Engineer: An arginine on a target helix, meeting a glutamate from the antibody, marks this site on an HTH iclR-type domain-containing protein from Bacillales.

The target sequence is: MNNNSISKAFAVLRAFIDEQPQWGVNELARYLQIPPSTLHRILTVLRDENILSVDEQTKRYKIGTELIRLSTKNIKNNREG

The starting antibody Fv is: VH: QVQLQQSGPELVRPGVSVKISCKGSGYTFTRYQDHWVKQSHAKSLEWIGVFNDGLGRANYNQKFKGRATMTVDKSSSTAYMELARLTSEDSAIYYCAREIFTGSDNDQNFYWGQGTSVTVSS VL: DIVLTQSPASLAVSLGQRATISCRASESLEFNDLSHVNWFQQKPGQPPKLLISAASHRQSGVPARFIGSGSGTDFSLNIHPVEEDDTAMYFCQQYDNTLYTFGGGTKLEIK

Predicted structure:
């Protein structure tokens, strides 16, 4: 198990991209095999940065708009040639 | 209609290994992980470990680490658990349990195999 | 590791009465208003079957007479009224740690 907080954050992101587009917190903790408290701290940061968003009704997390913005901007920067 | 079929009973001598299979059918779930559980003849359940099929990673109960090896053949939806250096204390029923992930915390979905009896005779 | 202590180890209950099974954890199993405790039923000759998740959430097809409750470190499964089909072993299980553990089990008999 990788204990590095940055590495865990990327594992969280990959779960949304590579595995399922939406997750419950406790379901994701079981899938990633990390404590729910550790996952909650990571999700809070990612949500606050708009990397993830949460559905207020279902409490499910999904990829937020910041990743779309970053990817789009990176593509535009690379095309400046 | 979801079914997990385990391999048949094993009667083995001490010191050998046994490899138990667990084949899933009747579903189209894309994300799951397989737990392996030992039940001694007397009663108690012991968790051996979990293999996450999506991540390709295993997490073992320390008691079984180094003796148990869990693998999955994705093309056949078959999980395997191999237990090495068997002793009479390993005589038990071994279950696979497949946990399905649905994107919600509301239900926790487990499907269990029928169990595989392992008898280690000395 | 988190230890789950079940009590009693066995009980005999008359038809129609209440059975109460206790599960105590060595550490709190509660996070974010969810308790990471499952209850399994295992009838003779069968694999375990999940009855209750998150301490109190009945799974589909489980009768309303099975009620899970508790929080923190103390959890219980109540069966009322007890029916003949309830003869089984009952196990609590925790999943709040990266390791999964089971309680020692409780044998319920109908007398």

Analyst: That is target R30, paired with heavy E99; numbering runs sequentially along each chain, without an antibody scheme. All structures and binding outcomes here are computed, not measured.

Engineer: What do heavy F101->W and D105->K do in CDR-H3?

Analyst: Predicted binding is reduced. Originally, heavy F101 rests against target W23, E27 and Y31, while heavy D105 hydrogen-bonds to the target backbone from V25 to E27. The variant has no reliable pose. Lysine probably cannot replace aspartate's bonds, though tryptophan may also contribute.

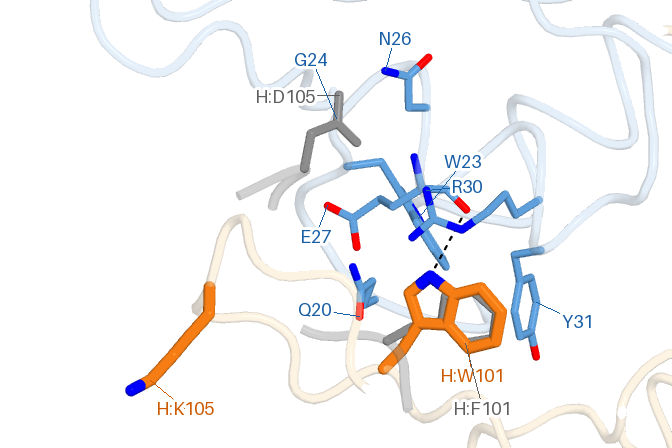
Heavy F101->W and D105->K near target W23, N26 and E27, with old side chains gray, new ones orange and target residues blue. In every panel, a dashed line is a polar contact in that particular model; the discussion ignores those that don't recur across predictions.

Engineer: And heavy R31->Y in CDR-H1 with N59->S in CDR-H2?

Analyst: This is expected to be a weaker binder. Heavy R31 forms a salt bridge with target E19 and bonds to the backbone there and at D18, whereas heavy N59 only grazes target Q33. The new placement is uncertain, but losing the positive charge is a plausible cost.

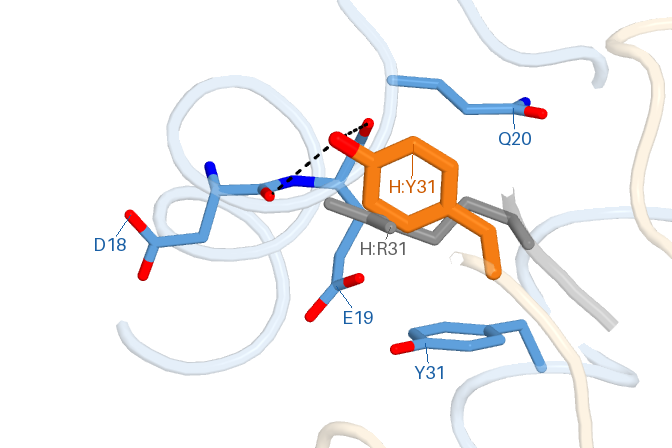
Heavy R31->Y beside target D18, E19 and Q20.

Engineer: What about heavy E99->A and G103->Y, both in CDR-H3?

Analyst: Predicted binding is greatly reduced, and no dependable pose emerges. Alanine cannot keep the salt bridge to target R30. Heavy G103 bonds through its backbone to target E27 and R60, a close approach that tyrosine might disturb.

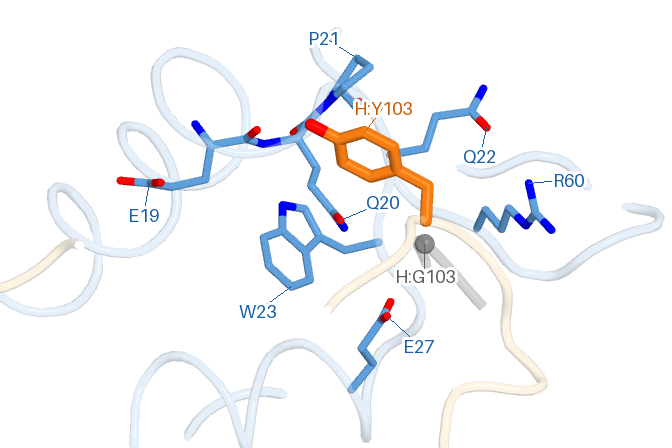
Heavy G103->Y, overlaid on the earlier pose, near target Q20, E27 and R60.

Engineer: How does heavy R31->K fare alone?

Analyst: Predicted binding is essentially unchanged. Lysine keeps the packing and salt bridge with target E19 but loses the backbone bonds, suggesting that charge matters more here than those bonds. The starting sequence remains the best design so far.

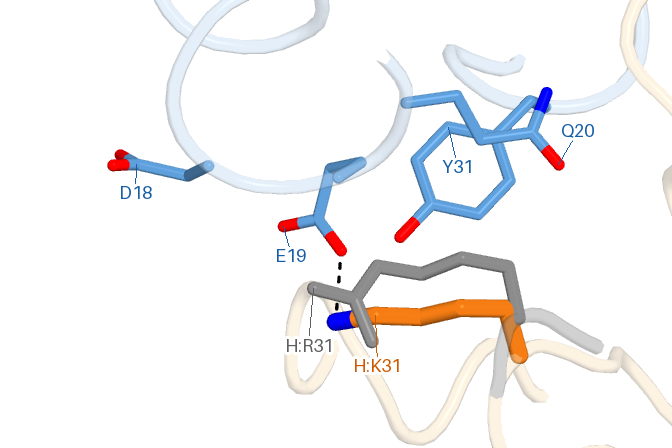
Heavy R31->K beside target D18 and E19.

Engineer: What happens with heavy T102->L in CDR-H3?

Analyst: Predicted binding is improved, making this the best design so far. Leucine itself hardly meets target E27, and threonine's backbone bond to it disappears. Elsewhere, heavy R31 gains a hydrogen bond to target Q20, heavy D105 gains a backbone bond to target R30, and heavy F101 trades target W23 for R30. The benefit may come from the loop settling differently.

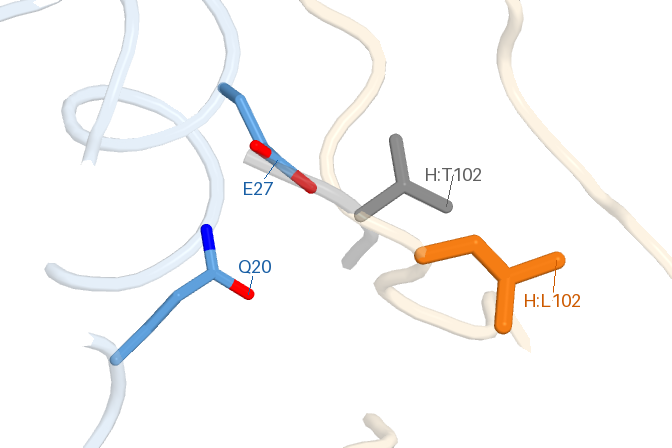
Heavy T102->L near target Q20 and E27.

Engineer: Building on that, heavy S104->D and D105->Y?

Analyst: A much weaker binder is expected. Within CDR-H3, heavy S104 only brushes target E27 and R30, but heavy D105 bonds to the backbone where a target helix begins. Exposed amide groups at such places suit a small carboxylate, so tyrosine is a likely liability, although the variant cannot be placed reliably.

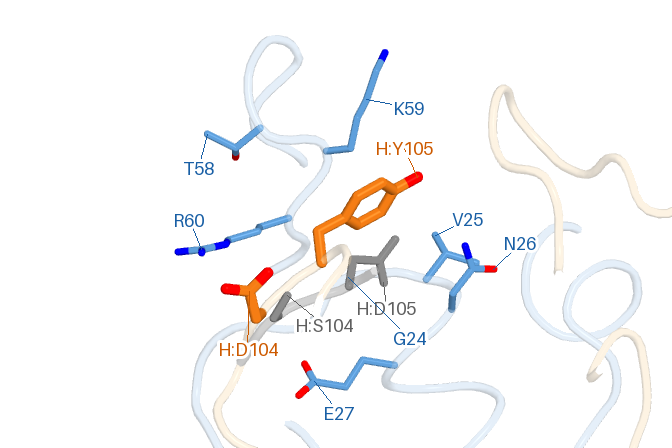
Heavy S104->D and D105->Y near target V25, N26, E27 and R60.

Engineer: What of heavy A58->V in CDR-H2, heavy G103->Y, and light F31->Y in CDR-L1?

Analyst: Together they reduce predicted binding. The valine just reaches target Q33. Heavy Y103 adds packing against target Q20 and P21 and keeps the bond to E27, but loses that to R60. Light Y31 retains target S37 and H40 while giving up P36, and heavy D105 loses its bond to target R30. The added packing apparently fails to repay these losses.

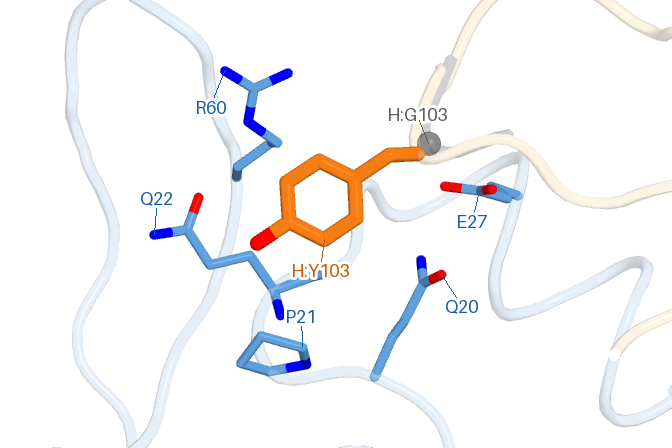
Heavy G103->Y among target Q20, P21, E27 and R60.

Engineer: And heavy F101->L and S104->T with light F31->L?

Analyst: Predicted binding is reduced, and the antibody sits differently. Heavy F101 lies against target E27, R30 and Y31, but its replacement meets target R41 and V45. Neither heavy T104 nor light L31 holds a steady contact. The aromatic rings may help set the original orientation.

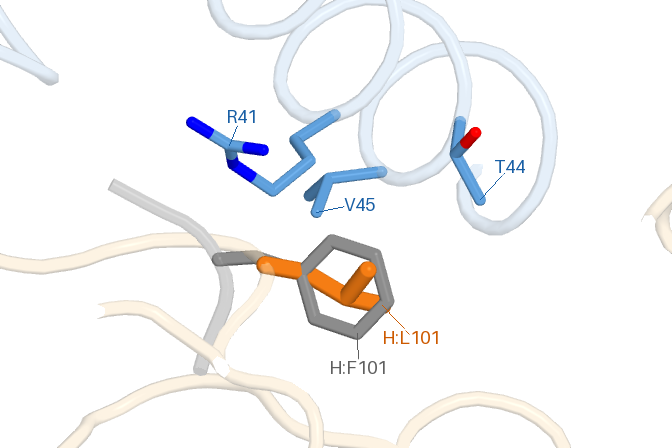
Heavy F101->L near target R41, T44 and V45, with the old binder overlaid on the new pose.

Engineer: Suppose heavy F101->L comes with heavy V50->Y in CDR-H2?

Analyst: That design is expected to be a far weaker binder, with no trustworthy pose. Heavy V50 normally sits against target Q33. Tyrosine could crowd that spot while leucine removes the ring lying along the target helix, but their effects cannot be separated.

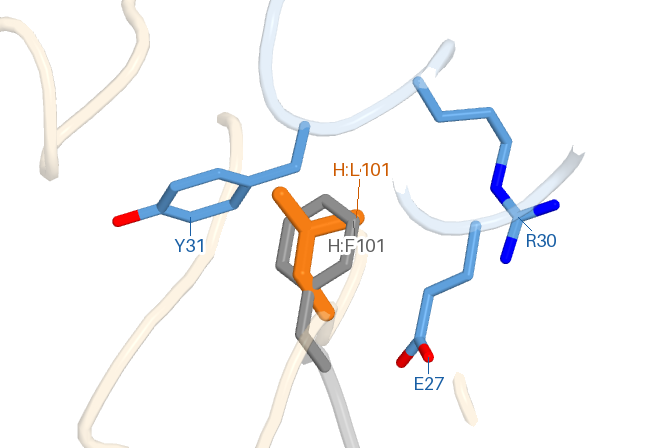
Heavy F101->L, overlaid on the earlier pose, beside target E27, R30 and Y31.

Engineer: How about heavy R57->K in CDR-H2 and light L34->F in CDR-L1?

Analyst: Predicted binding is improved, and both carry forward. Lysine keeps arginine's bond to the target L32 backbone, adding packing and a backbone bond with target Q33. Phenylalanine rests against target N26, which leucine only skims. Heavy R31 also reaches target W23, and heavy L102 bonds to target E27. A closer fit from both chains may explain the gain.

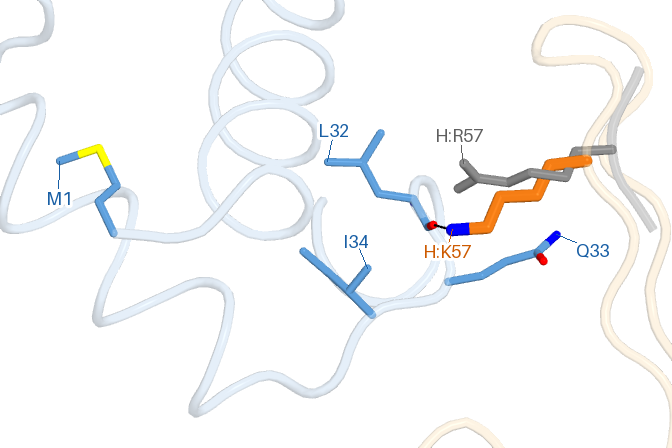
Heavy R57->K beside target L32, Q33 and I34.

Engineer: What follows from heavy Q33->L in CDR-H1, with light T98->V and Y100->R in CDR-L3?

Analyst: A stronger binder is expected, and it becomes the best design so far. The leucine exchanges hydrogen bonds with target R30 and Q33 for packing against target Y31. The valine keeps threonine's contacts with target Q33, I34 and P35. Nonpolar side chains may suit these surfaces. However, light R100 puts a like charge near target R30, where tyrosine has no steady contact, and heavy L102 loses its bond, so not every substitution necessarily helps.

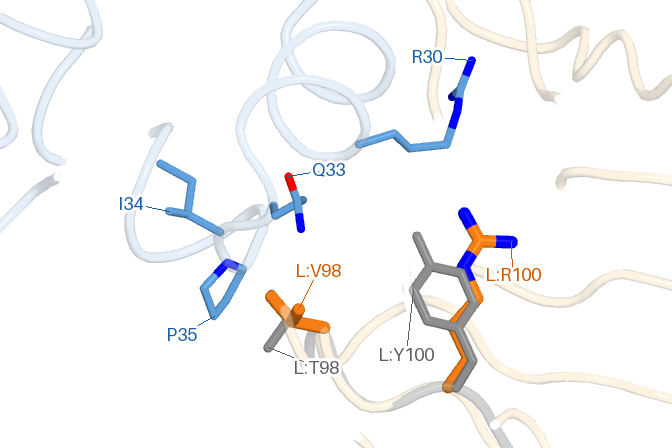
Light T98->V and Y100->R near target R30, Q33, I34 and P35.

Engineer: And heavy S104->E by itself?

Analyst: It reduces predicted binding. Serine's backbone bond to target E27, present in the best design so far, gives way to a glancing contact, and heavy D105 now lies near that same glutamate. Crowding negative charges together is a likely cause.

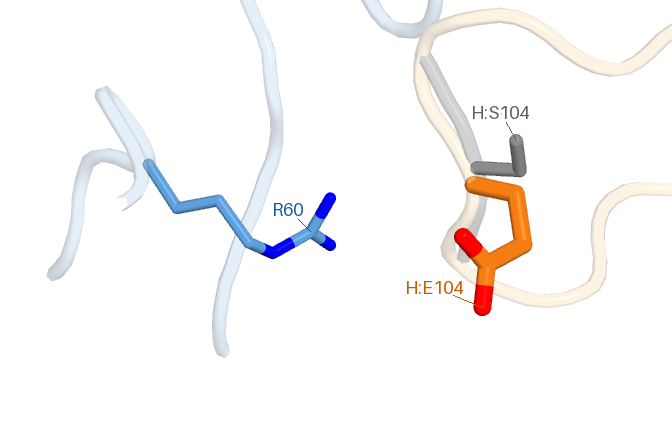
Heavy S104->E near target R60.

Engineer: What about heavy R31->Y with E99->D?

Analyst: Predicted binding is sharply reduced. Tyrosine still meets target E19 but loses arginine's contacts with target Q20, W23 and Y31. Aspartate preserves the salt bridge to target R30, yet heavy D105 and D107 lose their backbone bonds to that arginine. Heavy D105 also releases target V25 and nears E27. The shorter acid might pull the loop out of position, though either substitution could be responsible.

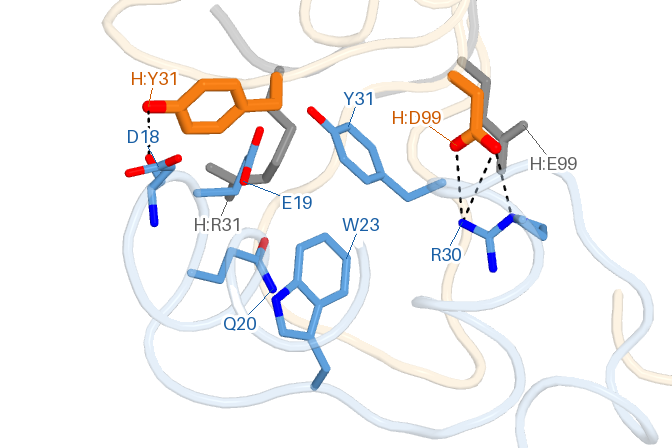
Heavy R31->Y and E99->D with target E19, Q20, W23 and R30.

Engineer: How do heavy R31->I and, in CDR-L1, light F34->V and H36->N fare?

Analyst: This is expected to be a much weaker binder. Isoleucine touches target E19 and Q20 without arginine's hydrogen bonds. Light V34 scarcely reaches target N26, while light N36 keeps histidine's bond to it but loses target P36. Light N32 loses its bond to target H40, and heavy D105 again approaches target E27. Shorter side chains seem to loosen both edges of the interface.

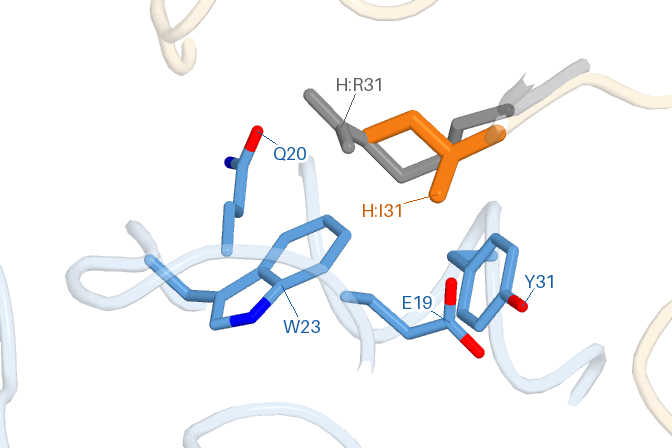
Heavy R31->I beside target E19, Q20, W23 and Y31.

Engineer: And heavy N109->E in CDR-H3 with light D96->L in CDR-L3?

Analyst: Predicted binding is improved, so both are kept. Heavy position 109 has no steady target contact before or after, and light position 96 goes from grazing target P35 and P36 to grazing only P36. The contacts do not explain the gain.

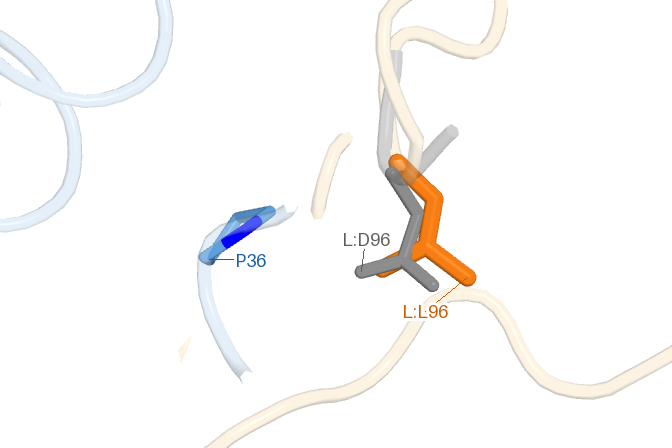
Light D96->L near target P36.

Engineer: What do heavy G54->N in CDR-H2, heavy Q108->F in CDR-H3 and light F34->V give?

Analyst: Predicted binding is about the same, so none is kept. Asparagine adds a hydrogen bond to target Y31, phenylalanine maintains packing against target R30, and valine still meets target N26. New bonds to target Q33 appear, but heavy D105 and D107 lose bonds to target V25 and R30, respectively. Gains and losses may cancel.

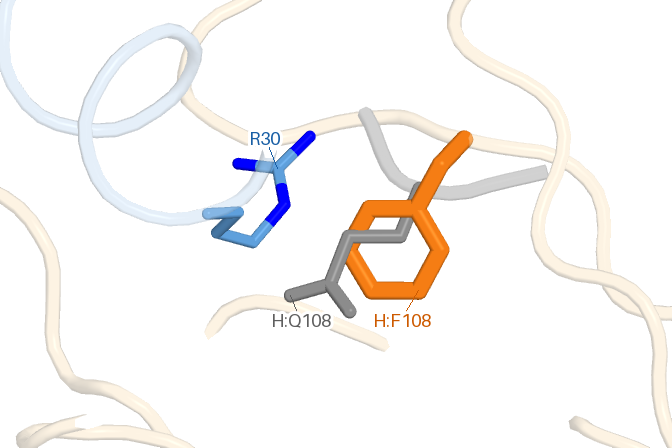
Heavy Q108->F beside target R30.

Engineer: Which design is best overall?

Analyst: The one carrying heavy Q33->L, R57->K, T102->L and N109->E, with light L34->F, D96->L, T98->V and Y100->R. Its predicted binding is greatly improved over the start, and its interface is modelled with confidence.

Its sequence is: VH: QVQLQQSGPELVRPGVSVKISCKGSGYTFTRYLDHWVKQSHAKSLEWIGVFNDGLGKANYNQKFKGRATMTVDKSSSTAYMELARLTSEDSAIYYCAREIFLGSDNDQEFYWGQGTSVTVSS VL: DIVLTQSPASLAVSLGQRATISCRASESLEFNDFSHVNWFQQKPGQPPKLLISAASHRQSGVPARFIGSGSGTDFSLNIHPVEEDDTAMYFCQQYLNVLRTFGGGTKLEIK

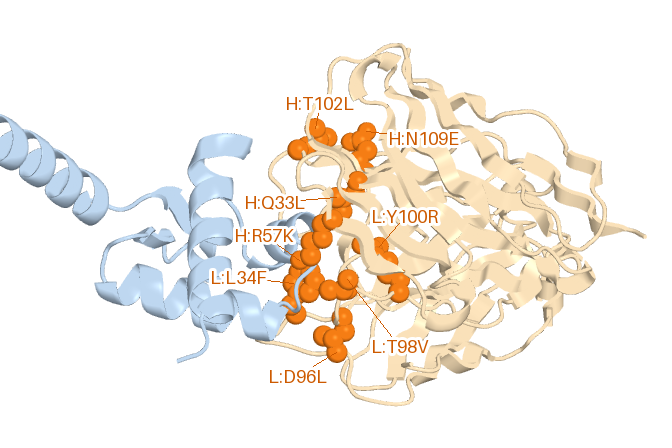
The whole final complex, with the target pale blue, the binder pale orange and side chains that differ from the start as orange spheres.

Engineer: What does this target want from a binder?

Analyst: The predictions favor a CDR-H3 fitted to the target helix from V25 to Y31: aspartate at heavy 105 for the exposed backbone, glutamate at heavy 99 for target R30, phenylalanine at heavy 101 for packing, and small glycine and serine at heavy 103 and 104 beside target E27. At heavy 31 they favor a long, positive side chain facing target E19.

Around that core, the favored design has lysine at heavy 57 against target Q33 and nonpolar packing from heavy L33 and light F31, F34 and V98. Leucine at heavy 102 improves predicted binding, apparently indirectly.

The predictions discourage an extra acid at heavy 104, bulk at heavy 50, 103 or 105, and an uncharged residue at heavy 31. Most of these preferences come from combined substitutions, so they are less certain than those isolated at heavy 102 and 104.